# Designing a minibinder against a Methanothermobacter AraC effector-binding domain

This site asked a binder to do two kinds of chemistry at once: cover a hydrophobic patch bordered by charged side chains, and hydrogen-bond to the exposed backbone beside it. The target was an AraC effector-binding domain-containing protein from Methanothermobacter, and the binder was an 82-residue miniprotein. All structures and binding effects described here were inferred by computation, and none was observed in an experiment.

Target sequence: MIVMIGKRTLDDEKLAVITFTGPFSKTLEVLEEVSDFVSSNDKLEADGDPTVIFYTAPLKDEGRYDVGIPVKGESEGDGKVRIVTIPGHTVIFTEYSEAREEAYRKLIKYVEENRLDVIGAPREILHGDVREIQFPVVL

Starting binder: MEILERKRIEIPDEDGELDVVLEITLYKDEDGKKKIMMAVPIKNKDGSIFRVRRIYDVEDGVTESELIKEANFWKDFIKSLQ

Backbone model:
């Protein structure tokens, strides 16, 4: 099987995020709220593709998750939108457009075969029609 | 690292498909600061192991109940891929 699992080390990243509990199908509606906050805030500028961080198994239909936008600038949140910094770390990643479950299975298999330690929640980066799944790891 | 206390908690799996353990280690790092290490080895029937390891400052106030919930999250996640 030839599915490319990538590895990269990420720098510190500042995100504007909303934590939501509910259907994962609401991601784009929650993202719109974050986007409205960022675009209406003179002190912030979007600095990358939206990010979803899962605190409930991502293959479920609902649960707790963060929806965020990377930002530049210095601003406080507003009680609903929080400004957080994620310290730099290493991820393994792969992309998917339709075969989401298969992409997760391949990453899990890679973790097991290579004896990696997973050190944080899985996340998905929304690159338009393609999503990038990331697992924070220690190589 | 100076280990101060270690606790092992079995995380039940109703189907018996996964062997899941939560290990909680209270320790002092090289600077003398107290830390909590959560380790969750999840063993499949075929012997393969998925491992989670997270470190918290004691000041974060993480509780045993919260660590059990996180271990169950990882159990549920791995089960969802069975």
């Amino acid at each position: 099987m030839i599915v490319m699992i990538g590895k990269r080390t990420l720098d510190d990243e500042k995100l504007a995020v909303i934590t939501f509990t509910g259907p994962f199908s609401k991601t784009l509606e929650v993202l719109e709220e974050v986007s409205d906050f960022v675009s209406s805030n003179d002190k912030l500028e979007a600095d990358g593709d939206p990010t979803v961080i899962f605190y409930t198994a991502p293959l479920k239909d609902e649960g707790r998750y963060d929806v965020g936008i990377p930002v530049k600038g210095e601003s406080e949140g507003d009680g609903k939108v929080r400004i957080v910094t994620i310290p730099g770390h290493t991820v393994i990643f792969t992309e998917y457009s339709e075969a989401r479950e298969e992409a997760y299975r391949k990453l899990i298999k890679y973790v097991e075969e290579n004896r990696l330690d997973v050190i944080g929640a899985p996340r998905e980066i929304l690159h338009g029609d393609v999503r990038e799944i990331q697992f924070p790891v220690v190589l | 690292m100076e280990i101060l206390e270690r606790k092992r908690i079995e995380i039940p799996d109703e189907d018996g498909e996964l062997d899941v353990v939560l290990e909680i280690t209270l320790y002092k790092d090289e600077d003398g600061k107290k830390k909590i290490m959560m380790a969750v080895p999840i063993k499949n029937k075929d012997g393969s192991i998925f491992r989670v390891r997270r470190i918290y400052d004691v000041e974060d106030g993480v509780t045993e109940s919260e660590l059990i919930k996180e271990a169950n999250f990882w159990k549920d996640f791995i089960k969802s891929l069975q």

The binder's fourth strand ran along the target loop from Arg115 to Ile119. Its helix lay across target Tyr104, Ile108, Pro122 and Phe135, and against a second target loop from Tyr55 to Leu59. Every swap was made in the binder, and the contact partners named for it belong to the target. Each mutant was compared with the parent sequence, meaning the best design up to that point.

## The helix and the neighbouring strand

The first mutant combined Ser48 to Asp with Phe77 to Leu. Ser48, on the strand, had only grazed Glu112, while Phe77, on the helix, had rested against Ala57, Pro58, Tyr104, Ile108 and Phe135. Predicted affinity fell sharply, and the pair was dropped. Asp48 made no lasting contact, and Leu77 touched Pro58, Leu59, Tyr104 and Ile108. Hydrogen bonds from binder Asn44 to target Glu112 and from binder Arg51 to target Val118 disappeared. Repulsion between Asp48 and Glu112 may have disturbed the strand, although that swap was never tested alone.

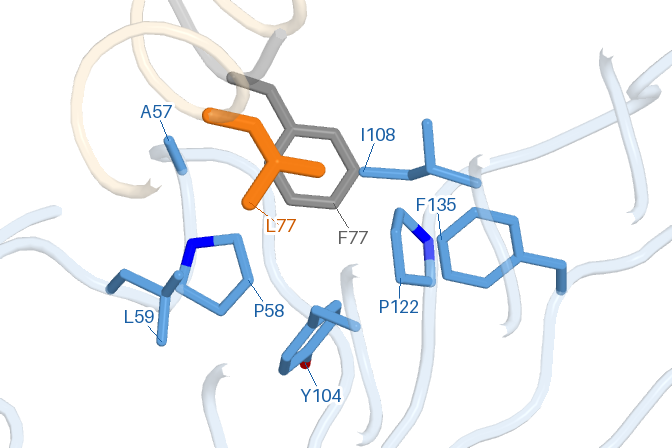
Phe77 to Leu, with the old side chain in gray, the new one in orange, and target residues including Pro58, Tyr104 and Ile108 in blue. The close-ups each come from a single predicted structure, whose polar contacts are dashed; a bond that most other predictions lack is treated as absent in the text.

Ser80 to Trp enlarged a helix residue that had lightly brushed Leu59 and Arg105. The swap was predicted to be neutral and was not kept. Trp80 lay against Pro58, Leu59, Glu101 and Tyr104 and hydrogen-bonded to Glu101, while binder Leu81 traded target Leu59 for Glu101. The added contacts brought no evident benefit.

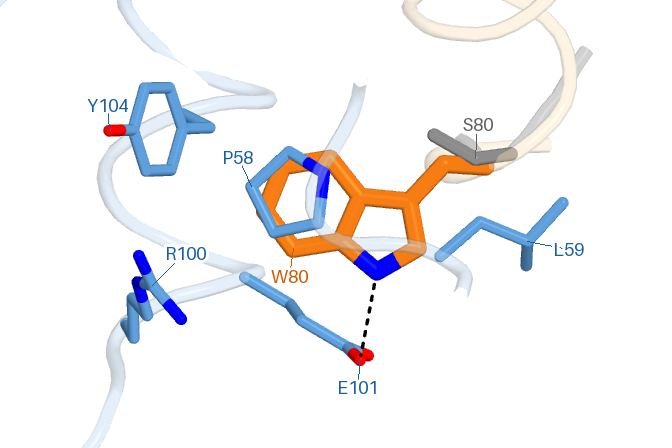
Ser80 to Trp beside target Pro58, Leu59, Glu101 and Tyr104.

Arg51 to Glu reversed a charge on the strand. The arginine had formed a salt bridge with Asp117, leaned on Arg115 and hydrogen-bonded to its backbone, and paired its own backbone with Val118. This mutant scored far below the parent sequence. Glu51 kept the backbone pairing but lost the side-chain interactions and placed a negative charge near Asp117, a repulsion that probably contributed to the loss.

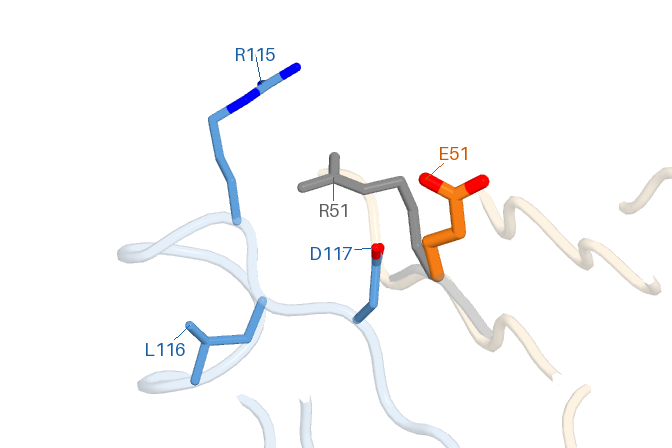
Arg51 to Glu next to target Arg115, Leu116 and Asp117.

Asn44 to Thr and Arg53 to Met came together. Asn44, on the third strand, had hydrogen-bonded to Glu112, and Arg53 had made a salt bridge with Asp117 and a backbone hydrogen bond with Val118. Predicted affinity hardly moved, so the parent sequence stayed. Thr44 had no stable partner, while Met53 still touched Asp117 and paired with Val118. The two lost polar interactions appeared dispensable, perhaps because water competes well for such groups.

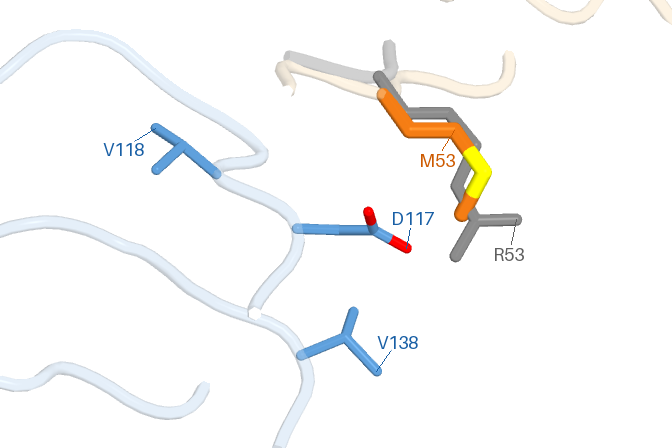
Arg53 to Met with target Asp117, Val118 and Val138.

Phe77 to Gln put an amide where the ring had met Ala57, Pro58, Tyr104, Ile108 and Phe135. It was predicted to be strongly deleterious. No reliable bound arrangement emerged, so new contacts could not be read. The likely cost was burying a polar group among largely nonpolar neighbours.

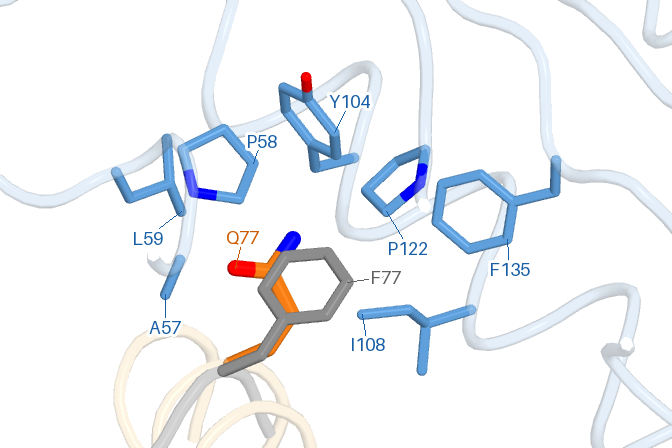
Phe77 to Gln among target Ala57, Pro58, Tyr104, Ile108 and Phe135.

Another mutant paired Arg51 to Tyr with Phe77 to Leu, replacing both an arginine that bridged to Asp117 and the ring on the hydrophobic patch. It scored about level with the parent sequence and was set aside. Tyr51 rested on Asp117 and kept the backbone bond to Val118, while Leu77 touched Pro58, Leu59, Tyr104 and Ile108. Binder Arg54 gained a hydrogen bond to the backbone of target Ile119. A positive charge at binder position 51 thus seemed optional here, though the two swaps could have offset each other.

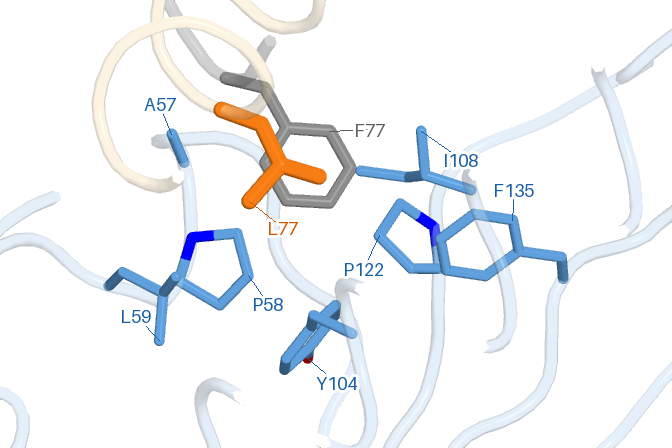
Phe77 to Leu facing target Pro58, Leu59, Tyr104 and Ile108.

## The hydrophobic patch and its borders

Phe50 to Trp enlarged a strand residue seated among Ile108, Val111, Glu112 and Val118. The swap was expected to hurt binding severely. The binder could not be placed with confidence, possibly because the larger indole did not fit the space that held the phenyl ring.

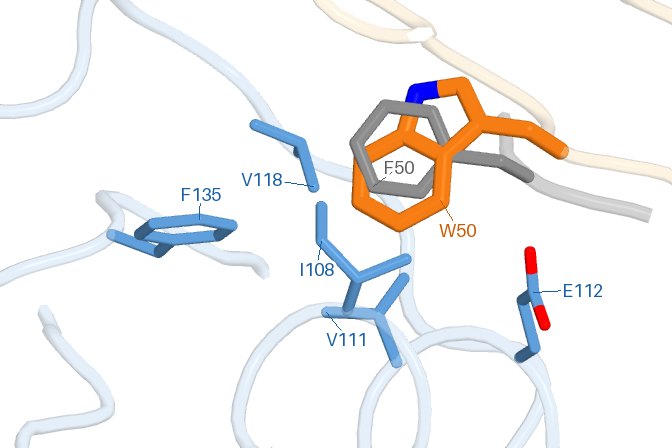
Phe50 to Trp amid target Ile108, Val111, Glu112 and Val118.

Arg54 to Ile, farther along the binder strand, replaced a long, flexible side chain that had lain against target Ile119. Predicted affinity dropped steeply, and the model gave no trustworthy complex. A hydrophobic neighbour was evidently not enough to make isoleucine suitable. Its branched shape or the lost charge may have mattered, but the contacts did not settle this.

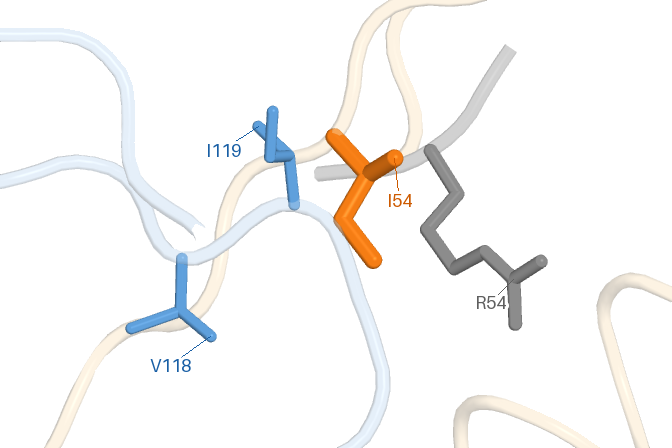
Arg54 to Ile alongside target Val118 and Ile119.

Phe73 to Ser removed a ring from the helix that had covered Tyr55, Thr56 and Pro122. The mutant scored far below the parent sequence. Ser73 hydrogen-bonded to the backbone of Ala57, and the binder shifted on the target, rearranging its strand contacts. The new hydrogen bond apparently could not make up for the lost nonpolar surface.

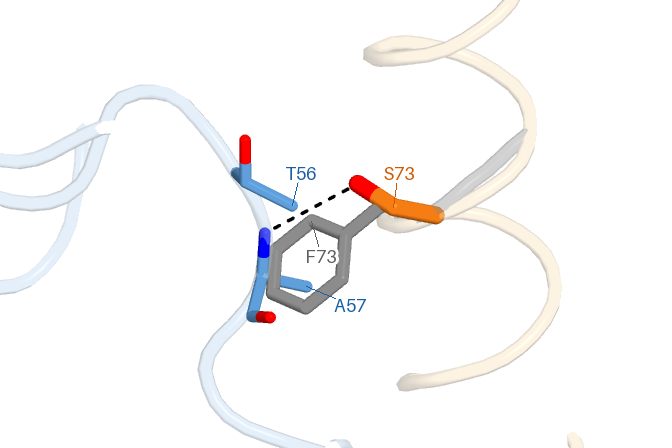
Phe73 to Ser near target Thr56 and Ala57, with the old binder laid onto the new pose.

Phe50 to Glu introduced an acid where the ring had touched Ile108, Val111, Glu112 and Val118. This was predicted to be highly deleterious, and it left the binding mode uncertain. A carboxylate there would probably have had to shed water against aliphatic side chains while also sitting near negatively charged Glu112.

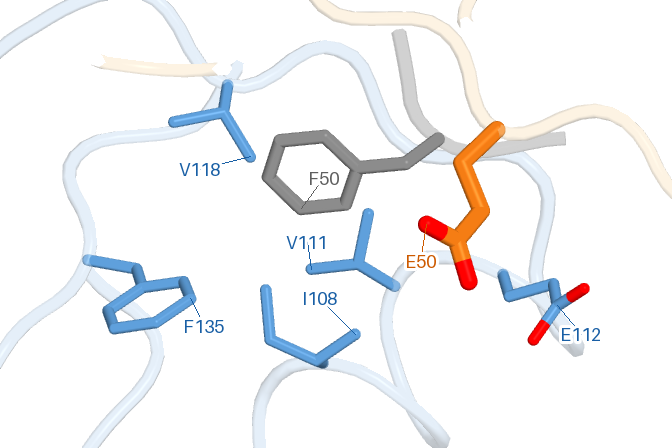
Phe50 to Glu with target Ile108, Val111, Glu112 and Val118.

Phe73 to Met exchanged the ring on Tyr55, Thr56 and Pro122 for a flexible thioether chain. Predicted affinity rose, and this mutant became the parent sequence. Met73 touched Thr56 and Ala57. Elsewhere, binder Asp76 gained a salt bridge with target Lys60, binder Phe77 reached target Leu59, and binder Arg54 hydrogen-bonded to the backbone of target Ile119. Unlike serine, methionine kept nonpolar bulk, and its flexibility may have let the helix settle better against the loop.

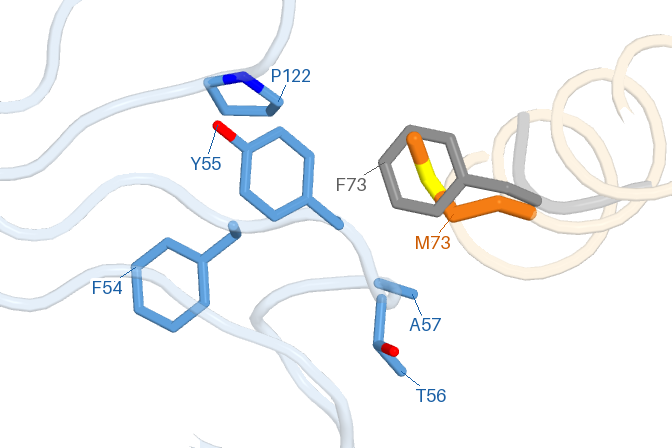
Phe73 to Met beside target Tyr55, Thr56, Ala57 and Pro122.

## The helix along the target's Lys60 loop

Glu70 to Gln and Ser80 to Asp were made together on the helix. Glu70 had no persistent contact with the target, and Ser80 had only skimmed Leu59 and Arg105. The pair was predicted to be beneficial, and both swaps were carried forward. Gln70 remained without a partner, while Asp80 lay against Leu59 and Lys60 and took over the Lys60 salt bridge from binder Asp76. Position 80 may have offered the lysine a better-placed acid, but removing the charge at position 70 could also have contributed.

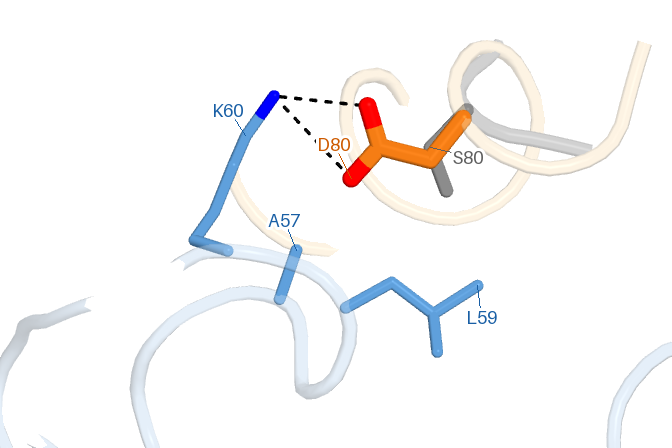
Ser80 to Asp near target Ala57, Leu59 and Lys60.

Asp76 to Phe changed a helix residue that now had only glancing contact with Ala57 and Lys60. The mutant scored far below the new parent sequence, and no dependable complex was obtained. Such light contacts did not explain so large an effect. The ring may have crowded the loop, or the aspartate may have helped electrostatically without a direct salt bridge.

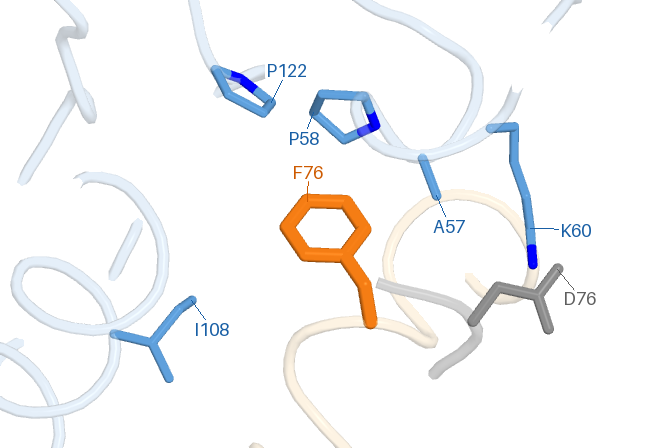
Asp76 to Phe near target Ala57, Pro58 and Lys60, with the mutant laid onto the earlier design's pose.

Asp76 to Leu was then combined with Leu81 to Gly. Asp76 had sat loosely by Ala57 and Lys60, whereas Leu81 had touched Leu59, Tyr104, Arg105 and Ile108, with its backbone hydrogen-bonded to Arg105. The combination was expected to hurt greatly, and the binder's placement became unreliable. Glycine removed a hydrophobic side chain and may have frayed the helix end, but its effect could not be separated from the loss of Asp76.

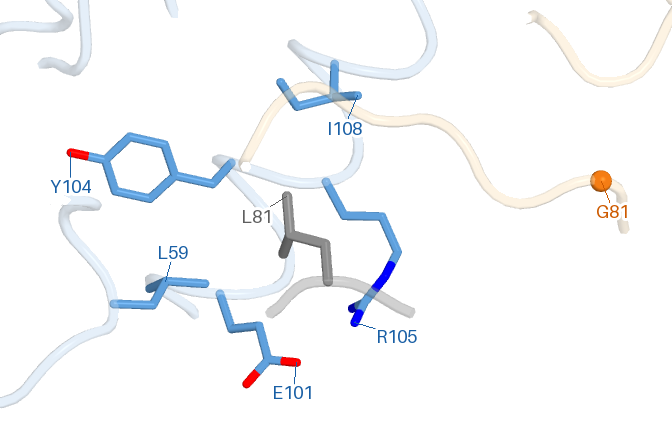
Leu81 to Gly by target Leu59, Tyr104, Arg105 and Ile108, with the mutant superimposed on the earlier design's pose.

Trp74 to Val and Phe77 to Val shrank two aromatic residues on the helix. Trp74 had covered Val118 and Pro122, and Phe77 had spanned Ala57, Pro58, Leu59, Tyr104, Ile108 and Phe135. Predicted affinity fell a long way, with no credible bound structure to inspect. Valine is short and its beta branching is unfavourable in helices, so either swap could have cost both reach and stability.

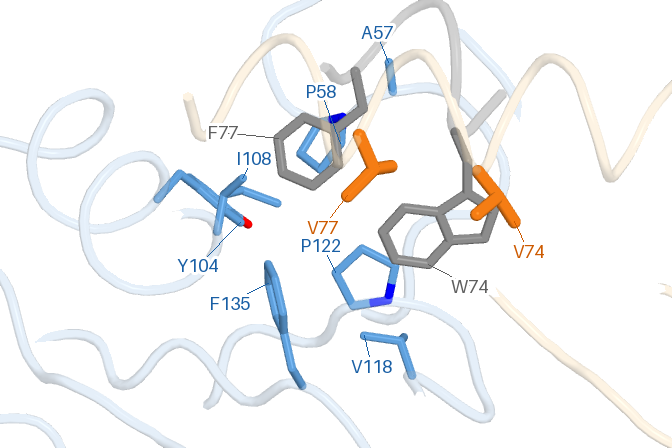
Trp74 to Val and Phe77 to Val, overlaid on the earlier design's pose, with target Pro58, Tyr104, Ile108, Val118 and Pro122.

Phe77 to Leu was next made alone, replacing the same ring between the Ala57 to Leu59 stretch and Tyr104, Ile108 and Phe135. It scored above the parent sequence and was adopted. Leu77 kept Pro58, Leu59, Tyr104 and Ile108 but gave up Ala57 and Phe135. Binder Met73 gained target Tyr55 and Pro122, and binder Trp74 gained target Ala121, suggesting that a smaller, helix-friendly hydrophobe let its neighbours fit more closely. The earlier mutants containing Leu77 had carried a second swap and come from a different parent sequence, and either difference could have hidden the benefit.

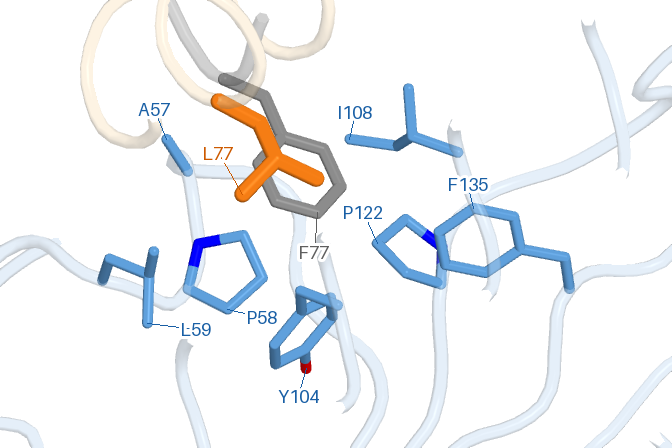
Phe77 to Leu among target Pro58, Leu59, Tyr104, Ile108 and Phe135.

Asp76 to Glu added one methylene to an acid that now rested against Lys60. The swap was predicted to be strongly deleterious and was not kept. Glu76 formed a salt bridge with Lys60, and binder Gln70 and Trp74 gained contacts with target Gly120. On the binder strand, however, Phe50 lost target Phe135, Val52 lost target Val118, and Arg54 lost its hydrogen bond to target Ile119. The longer acid may have favoured the helix at the strand's expense.

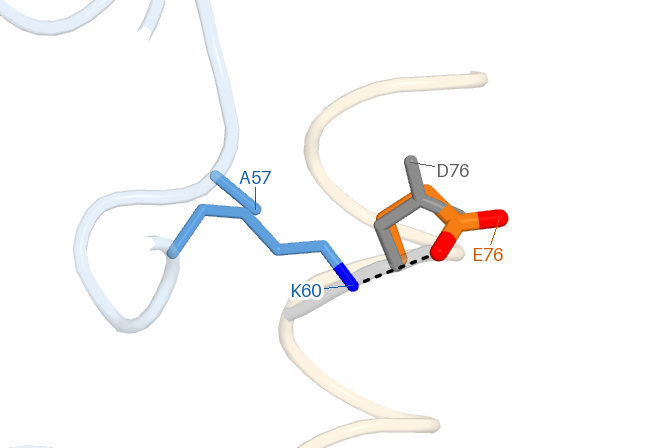
Asp76 to Glu next to target Ala57 and Lys60.

## The interface as a whole

The best design carried Glu70 to Gln, Phe73 to Met, Phe77 to Leu and Ser80 to Asp, all on the helix. Its predicted affinity was far above that of the starting binder, and its interface was modelled with confidence.

Final binder: MEILERKRIEIPDEDGELDVVLEITLYKDEDGKKKIMMAVPIKNKDGSIFRVRRIYDVEDGVTESELIKQANMWKDLIKDLQ

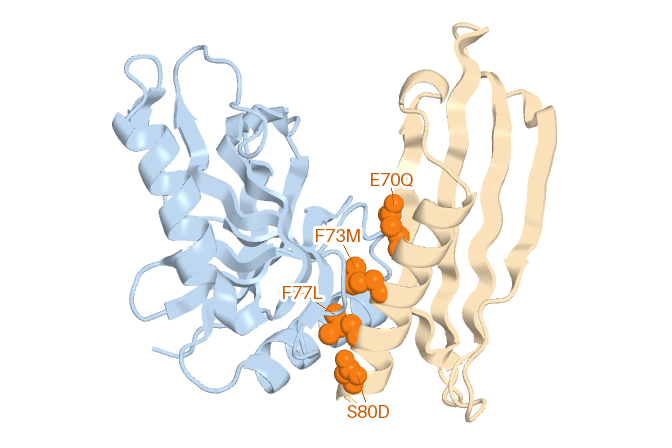
The final complex, with the target in pale blue, the binder in pale orange, and the side chains that differ from the start as orange spheres.

Along the binder strand, the predictions favoured backbone hydrogen bonds from positions 51 and 53 to target Val118, with Val52 against that same residue. Position 50 preferred phenylalanine to a larger ring or an acid, and Arg54 beside target Ile119 did not tolerate isoleucine. Salt bridges to target Asp117 appeared optional and were absent from the final model, but an acid at binder position 51 was strongly disfavoured.

On the binder helix, the predictions favoured a hydrophobic face of Met73, Trp74, Leu77, Ile78 and Leu81, although Trp74 and Leu81 were changed only in pairs and Ile78 was never varied. Positions 73 and 77 did best with medium-sized nonpolar side chains. Near target Lys60, the preferred arrangement was aspartate at both 76 and 80, the latter tested only alongside Gln70. The changes to avoid on this face were polar residues at 73 or 77, paired swaps that cut it back to valine or glycine, and larger side chains at 76, even one of the same charge.